Client: The target is an anti-sigma factor antagonist from Nonomuraea.

Target sequence: MIVVTLSAHMTQRRNGLVLVLKGELDFSTTPRLLEAVSDALTGGTANLLIDAGGLTFCDSHGLEGLLEAQKRINRAGGSMELAHVHGRVRRVLDLSGLGRAFTIV

Starting nanobody, numbered sequentially along the chain: QVQLQESGGGTVQPGGSLKLSCSAAPEISSRIQVMGWFRQAPGQEREFVAGILWRSSFTYYADSVKGRFTISRDNAMNAVYLQMNSVKAEDTAVYYCAAVVTIPRSSPREEAIYWGQGTQVTVSS

Here is the predicted structure of the unmutated complex.
Amino acid sequence: MIVVTLSAHMTQRRNGLVLVLKGELDFSTTPRLLEAVSDALTGGTANLLIDAGGLTFCDSHGLEGLLEAQKRINRAGGSMELAHVHGRVRRVLDLSGLGRAFTIV
Amino acid sequence: QVQLQESGGGTVQPGGSLKLSCSAAPEISSRIQVMGWFRQAPGQEREFVAGILWRSSFTYYADSVKGRFTISRDNAMNAVYLQMNSVKAEDTAVYYCAAVVTIPRSSPREEAIYWGQGTQVTVSS
């Protein structure tokens, strides 16, 4: 049995569409992130806020997934924001210098 | 034990070029997530210069060096390079190689950062 370690669900909030992440973003779970982003873009949304408050782990595959998500959103004419980045995910972004590639709010 | 070993620093004239190298020790090479370069000028905080995601080779840069510096890697040598072109006086700094690696058998999963000892780059006429 394979245990899914990432929840990625879309919700509508006052300031627009939000993708809420919970769990771990890595090689095995990045496809779930990208599927959710593609669904949002197919629905006509260009701007997306990713709520990373429940994200407990993100490795280089996860970072690549976030970069690809941003690329897809940018190509659709929108922008991607990351919210509630904290803990070890914040530390990896800070230590890698890759936080500069994202809009973190 | 040296985990990251830098080379290539020196003095260069404004507008010139210099190439920095950094090799990772074999005991950490399989766990590298990201490698990159930071720099620190006297009296300033260490600042990010360029980075590369290890598996995809995706590269990213600080705005101040984009278009002038290129980061690259050599898969066979477990090494990362920084090609510095069109250098300016404000590029004068100690350049540090850094690697973010996973810690084996950690629970919860954790990362460590390794730093090189630094190599001086001086841009002067």

Consultant: Every structure and binding outcome here is a computer prediction, not a measurement.

Client: Could changing the binder's Glu111 to Tyr, in CDR3, weaken the interaction with the target?

Consultant: Unlikely; it is predicted to strengthen it. Like glutamate, tyrosine rests against target Phe57 and Val92, but it also reaches Arg88 and trades a backbone hydrogen bond with Arg91 for a bond to the Cys58 backbone. An uncharged ring probably suits this partly greasy patch better. Binder Arg55 and Arg109 also gain salt bridges to target Glu64 and Asp59, respectively. This mutant becomes the parent sequence.

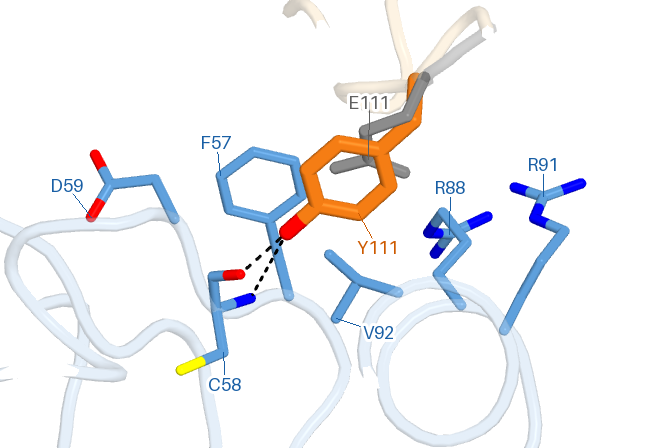
Glu111 to Tyr near target Phe57, Cys58, Arg88 and Val92, with the old side chain gray, the new one orange and target residues blue. The close-ups each come from a single predicted structure, whose polar contacts are dashed; the discussion ignores those that don't recur across predictions.

Client: Does combining Pro108 to Gly, Arg109 to Leu and Ile113 to Asp, all in CDR3, reduce binding?

Consultant: Yes, it reduces predicted binding. Leucine still lies against target Phe57 but cannot replace arginine's salt bridges to Glu24, Asp26 and Asp59, and glycine loses proline's contact with target Arg88. The new aspartate pairs with target Arg91, apparently too little compensation.

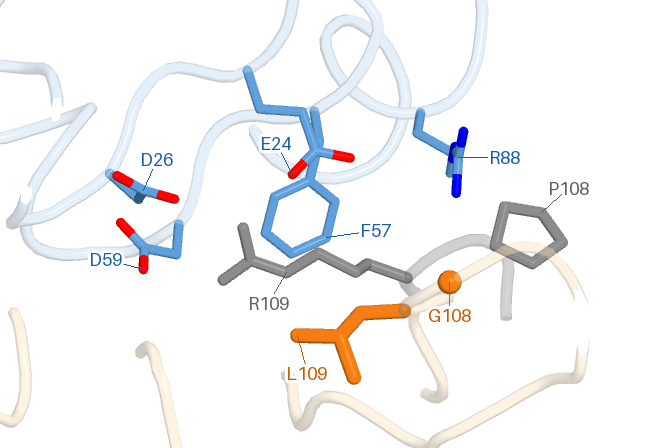
Arg109 to Leu and Pro108 to Gly, with target Glu24, Asp26, Phe57, Asp59 and Arg88.

Client: Is the mutant with Arg55 to Ser in CDR2, plus Val100 to Glu and Tyr111 to Val in CDR3, an upgrade or a downgrade?

Consultant: A predicted downgrade. Valine gives up tyrosine's contacts with target Arg88 and Cys58, and serine replaces a salt bridge to target Glu64 with a hydrogen bond. Glutamate adds contacts but puts a charge against target Val92 and Leu95, which may be costly. No single substitution can be blamed.

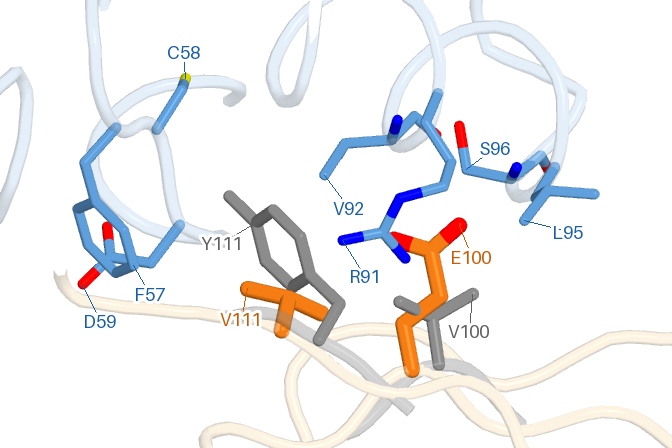
Tyr111 to Val and Val100 to Glu, with target Phe57, Cys58, Val92, Leu95 and Ser96.

Client: Evaluate the effect on affinity of Arg55 to Lys and Ser56 to Lys in CDR2, with Glu110 to Tyr in CDR3.

Consultant: Computed affinity decreases. The lysines give up a salt bridge and a side-chain hydrogen bond to target Glu64, despite their complementary charge. Tyrosine still touches target Arg88 but loses glutamate's salt bridges to it and Arg91. These polar losses plausibly add up.

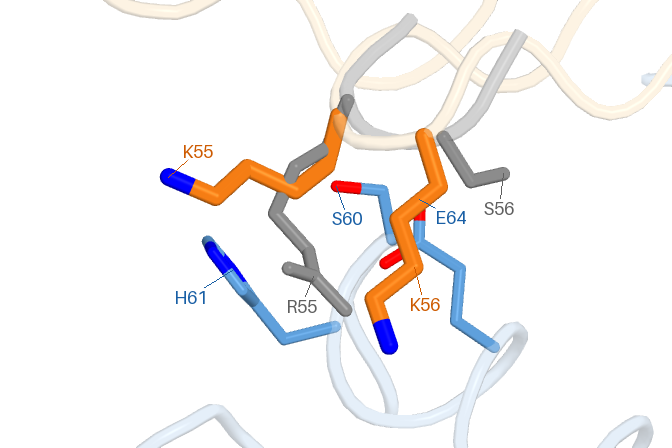
Arg55 to Lys and Ser56 to Lys, with target Ser60, His61 and Glu64.

Client: Would Val34 to Ile in CDR1, with Arg55 to Ser, disrupt binding?

Consultant: No, the pair enhances modelled binding and is carried forward. Isoleucine touches target Ser96, as valine does. Serine loses the salt bridge to target Glu64 but hydrogen-bonds to that residue and the Ser60 backbone, so a small polar group may fit this helix well. Binder Ser56 loses its bonds to target Glu64, however, so the contacts only partly explain the gain.

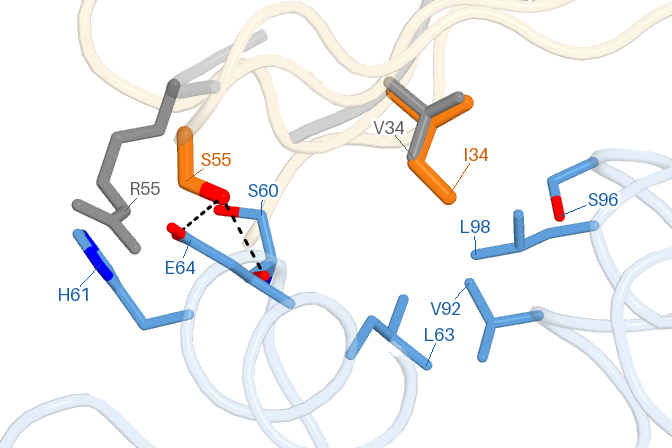
Arg55 to Ser and Val34 to Ile, with target Ser60, His61, Glu64 and Ser96.

Client: What do Leu53 to Phe and Phe58 to Arg in CDR2, with Tyr111 to Ile, do to the strength of the complex?

Consultant: They are predicted to strengthen it, giving a new parent sequence. Binder Phe53 keeps leucine's contacts with target Ser60, Leu63 and Glu64 and extends to Leu67 and Leu98, previously covered by binder Phe58. The arginine only grazes the target. Isoleucine loses the bond to target Cys58 but sits against Phe57 and Asp59. The new ring's broad hydrophobic reach may help, though its effect is not isolated.

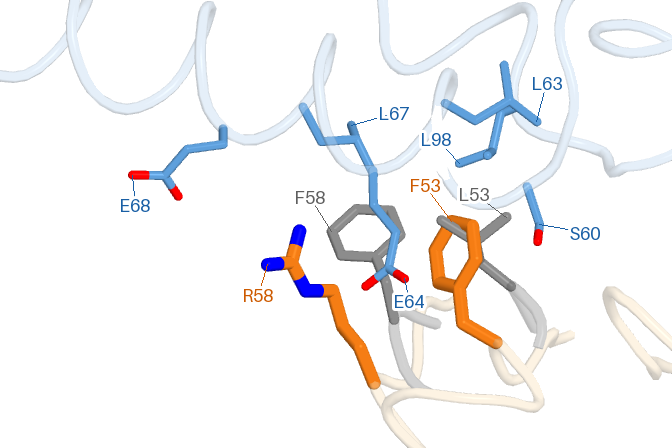
Leu53 to Phe and Phe58 to Arg, with target Leu63, Glu64, Leu67 and Leu98.

Client: Could Gln33 to Tyr, in CDR1, weaken the interaction?

Consultant: Yes, it is expected to weaken it greatly. Both side chains touch target Asp59 and Ser60, but only glutamine hydrogen-bonds to the Ser60 backbone. Salt bridges from CDR3 to target Asp26 and Arg88 also vanish, suggesting that the amide helps position the wider interface.

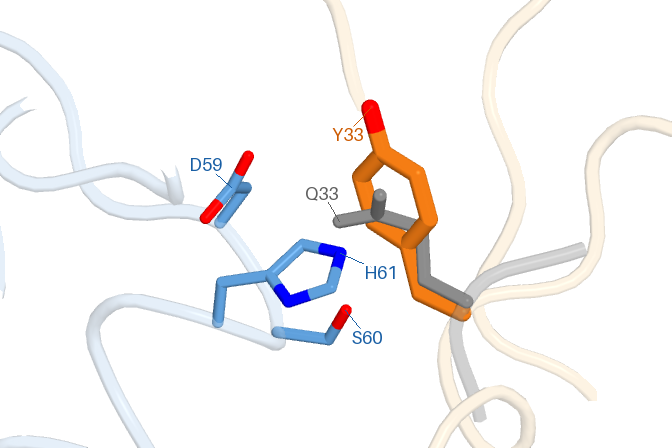
Gln33 to Tyr, with target Asp59, Ser60 and His61.

Client: Does combining Arg58 to Asn, Arg109 to His and Ile113 to Val reduce binding?

Consultant: Yes, predicted binding falls sharply. Asparagine gains a hydrogen bond to target Glu64, and valine stays on target Leu95. The likelier cause is histidine: shorter than arginine and mostly neutral, it loses the salt bridges to target Glu24 and Asp26 and the contact with Phe57.

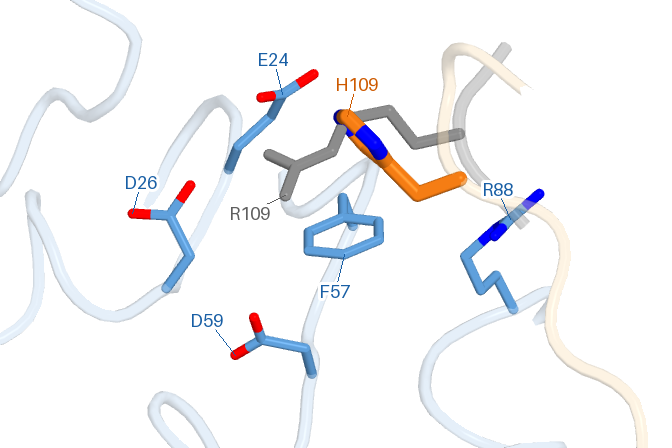
Arg109 to His, with target Glu24, Asp26, Phe57 and Arg88.

Client: Is Gln33 to Leu, with Pro108 to Asp and Ala112 to Glu in CDR3, an upgrade or a downgrade?

Consultant: A large predicted downgrade. Leucine cannot make glutamine's hydrogen bond and hardly reaches target Ser60. Proline's contact with target Arg88 disappears, and neither new acid finds a lasting partner. Simply placing negative charge near the target's arginines seems insufficient.

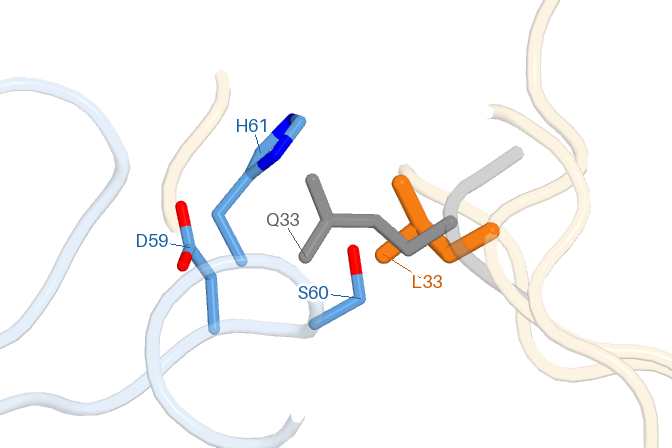
Gln33 to Leu, with target Asp59, Ser60 and His61.

Client: Evaluate the effect on affinity of Phe53 to Tyr and Tyr60 to Leu in CDR2, with Pro108 to Thr.

Consultant: Predicted affinity decreases steeply. The mutant cannot be placed reliably on the target, so its contacts offer no explanation. In the parent sequence, these positions cover target Leu63, Leu67, Leu98 and Arg88 and bond to the Ser96 backbone; disturbing them together may remove too much support.

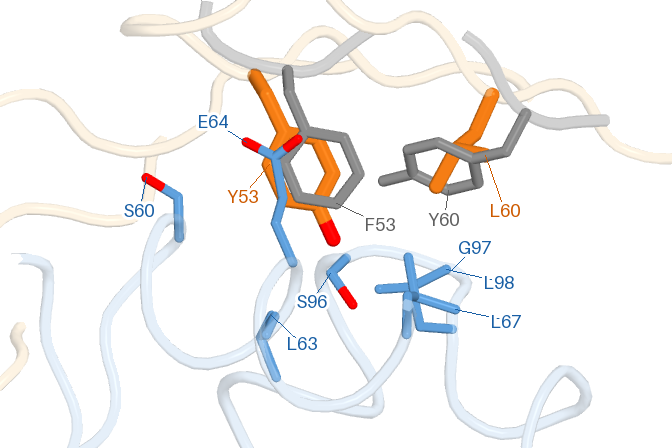
Phe53 to Tyr and Tyr60 to Leu, with target Leu63, Leu67, Ser96 and Leu98.

Client: Would Arg109 to Met alone disrupt binding?

Consultant: Yes, modelled binding is severely disrupted. Methionine is long but uncharged. It loses the salt bridges to target Glu24 and Asp26, leaves Phe57 and merely brushes Arg88, so length alone appears inadequate.

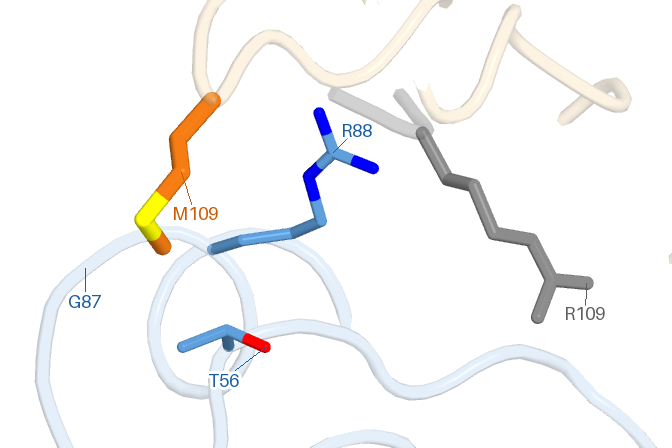
Arg109 to Met, with the old binder overlaid on the new pose near target Thr56, Gly87 and Arg88.

Client: What does Arg109 to Ser do to the strength of the complex?

Consultant: It weakens it greatly in the prediction. The serine's backbone bonds to target Arg88, but arginine's links to target Glu24, Asp26 and Phe57 are gone. A small polar group seems no substitute for a long, positive one.

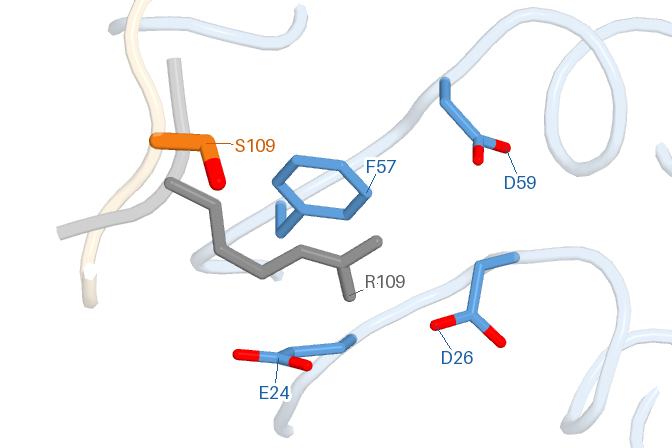
Arg109 to Ser, with target Glu24, Asp26, Phe57 and Asp59.

Client: Could the binder's Tyr60 to Asn weaken the interaction?

Consultant: Yes, it is predicted to weaken it. Asparagine keeps both the bond to the target's Ser96 backbone and the contact with Leu98, so local contacts do not explain the loss. Packing shifts elsewhere, with binder Phe53 leaving target Leu67; perhaps the tyrosine ring helps seat its neighbors.

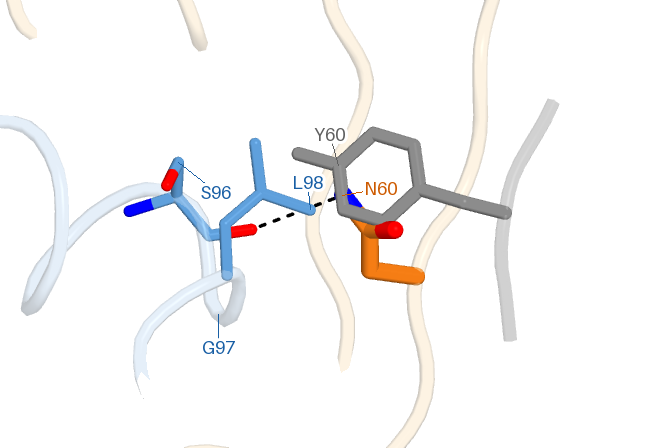
Tyr60 to Asn, with target Ser96, Gly97 and Leu98.

Client: Does Ser55 to Asp with Arg58 to Tyr reduce binding?

Consultant: Yes, it reduces computed binding. Aspartate hydrogen-bonds to target His61, which serine now only skims, while tyrosine stays as peripheral as arginine. The contacts give no clear cause, though making CDR2 more negative near target Glu64 and Glu68 may be unfavorable.

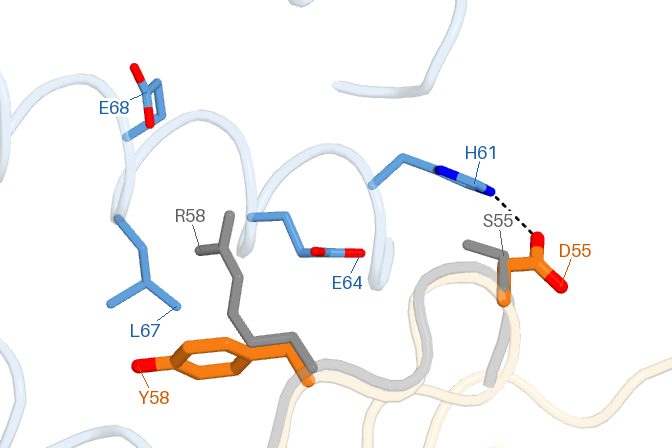
Arg58 to Tyr and Ser55 to Asp, with target His61, Glu64, Leu67 and Glu68.

Client: For binding, is Arg109 to Val an upgrade or a downgrade?

Consultant: A major downgrade, as modelled. Valine retains contact with target Phe57 but loses the salt bridges to Glu24 and Asp26. Methionine and serine share that loss, which points to charge pairing as arginine's main contribution.

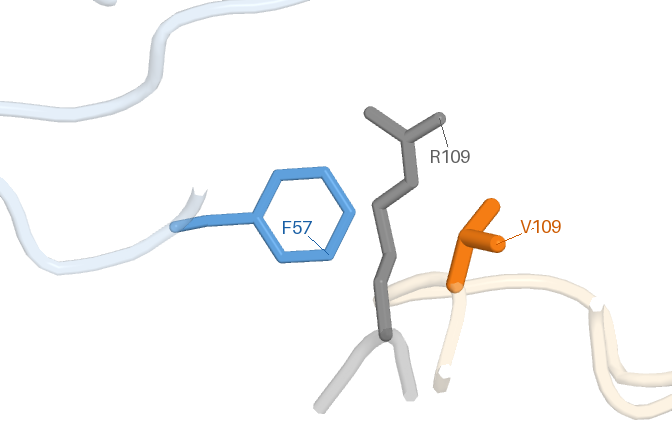
Arg109 to Val, with the old binder overlaid on the new pose beside target Phe57.

Client: Evaluate the effect of Ser55 to Phe, Val100 to Leu and Ile113 to Ala on affinity.

Consultant: Predicted affinity increases, and this mutant becomes the parent sequence. Phenylalanine settles against target His61, where serine makes only glancing contact. Leucine extends valine's coverage of target Leu95 to Ser96, and alanine still touches Leu95 despite its size. Better nonpolar packing is a reasonable explanation, but the substitutions cannot be judged separately.

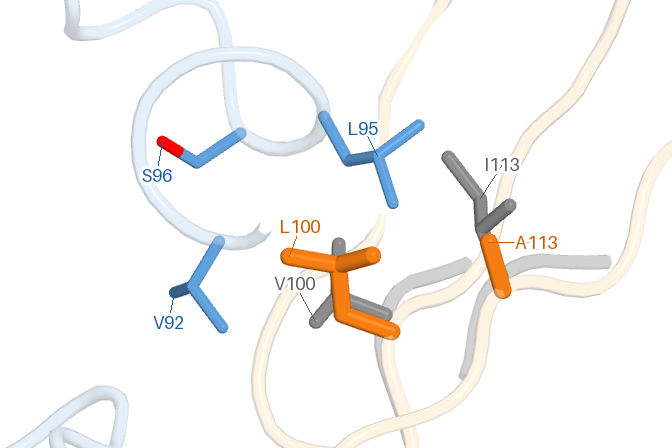
Val100 to Leu and Ile113 to Ala, with target Val92, Leu95 and Ser96.

Client: Would Gln33 to Tyr, Arg109 to Asn and Ile111 to Tyr disrupt binding?

Consultant: Yes, severe disruption is predicted. Glutamine's hydrogen bonds to target Ser60 disappear, asparagine makes no stable contact, and binder position 111 shifts from target Phe57 and Asp59 toward Leu95. Binder Arg105 takes over the salt bridges to target Glu24 and Asp26, but that does not rescue the mutant.

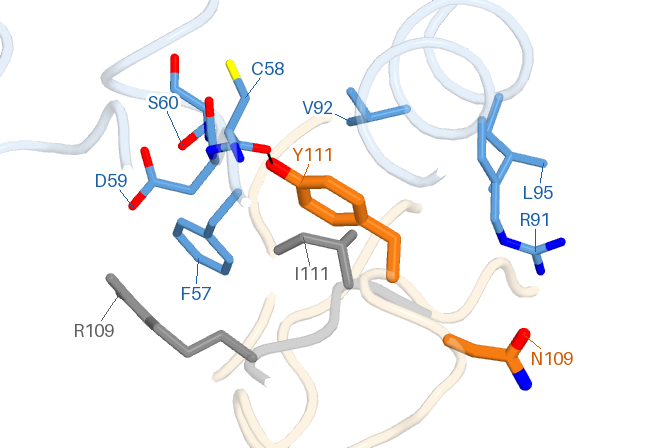
Ile111 to Tyr and Arg109 to Asn, with target Phe57, Asp59, Val92 and Leu95.

Client: What do Phe53 to Trp, Tyr60 to Arg and Leu100 to Ile do to the strength of the complex?

Consultant: They are expected to weaken it greatly. Tryptophan loses phenylalanine's contacts with target Leu63 and Leu67, perhaps through excess bulk. Arginine bonds to the backbone of target Gly97 instead of Ser96 and brings charge near Leu98. Isoleucine keeps leucine's partners, so the CDR2 substitutions look more responsible.

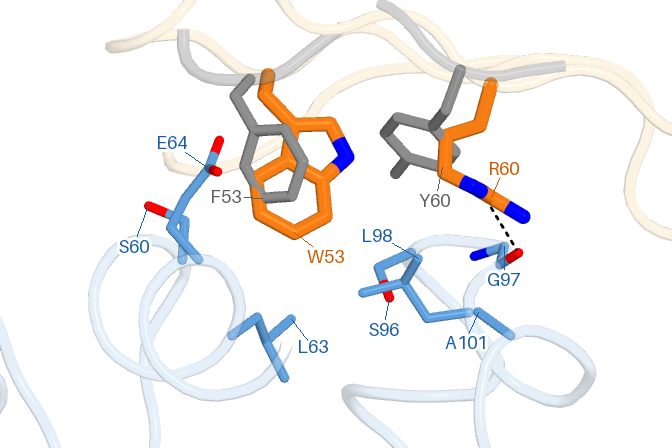
Phe53 to Trp and Tyr60 to Arg, with target Leu63, Ser96, Gly97 and Leu98.

Client: Could Phe55 to Gln with Tyr60 to Gln weaken the interaction?

Consultant: Yes, the prediction is a weaker interaction. The glutamines still touch target His61 and Leu98, but tyrosine's bond to the target's Ser96 backbone is lost. Binder Phe53, Leu100 and Ala113 also shed contacts, suggesting a looser fit without the rings.

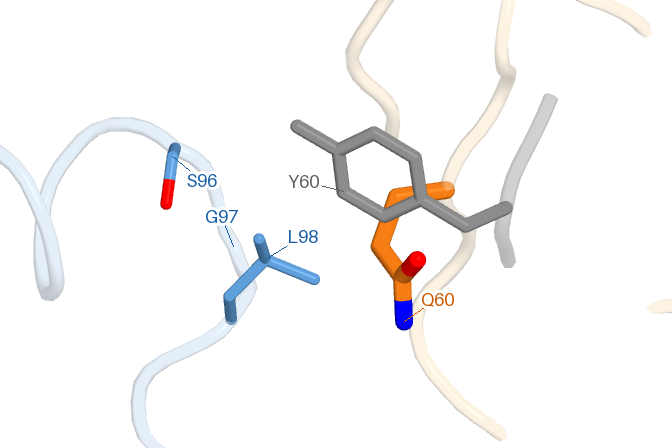
Tyr60 to Gln, with target Ser96, Gly97 and Leu98.

Client: Which design is best overall?

Consultant: The one carrying Val34 to Ile, Leu53 to Phe, Arg55 to Phe, Phe58 to Arg, Val100 to Leu, Glu111 to Ile and Ile113 to Ala relative to the start. It is predicted to bind far better than the starting nanobody, with a confidently modelled interface.

Its sequence: QVQLQESGGGTVQPGGSLKLSCSAAPEISSRIQIMGWFRQAPGQEREFVAGIFWFSSRTYYADSVKGRFTISRDNAMNAVYLQMNSVKAEDTAVYYCAALVTIPRSSPREIAAYWGQGTQVTVSS

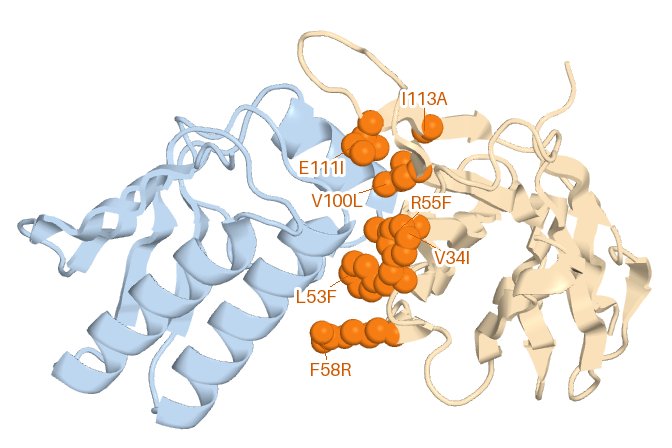
The final complex, with the target pale blue, the binder pale orange and side chains that differ from the start as orange spheres.

Client: What does this target want from a binder?

Consultant: The predictions favor two polar anchors: binder Arg109, pairing with target Glu24 and Asp26, and binder Gln33, hydrogen-bonding to target Ser60. Single substitutions support both, and also favor binder Tyr60 against target Ser96 and Leu98.

Around these, they favor hydrophobic packing, although that evidence comes mostly from combined substitutions. Binder Phe53 spans target Leu63, Leu67 and Leu98, binder Phe55 meets target His61, and binder Leu100 covers target Leu95 and Ser96. Tyrosine or isoleucine at binder position 111 suits the patch around target Phe57 and Val92.

Above all, the predictions argue against replacing either anchor. They also disfavor removing the ring at binder position 60 and, less certainly, enlarging Phe53 or adding acidic side chains beside the target's hydrophobic or acidic surfaces.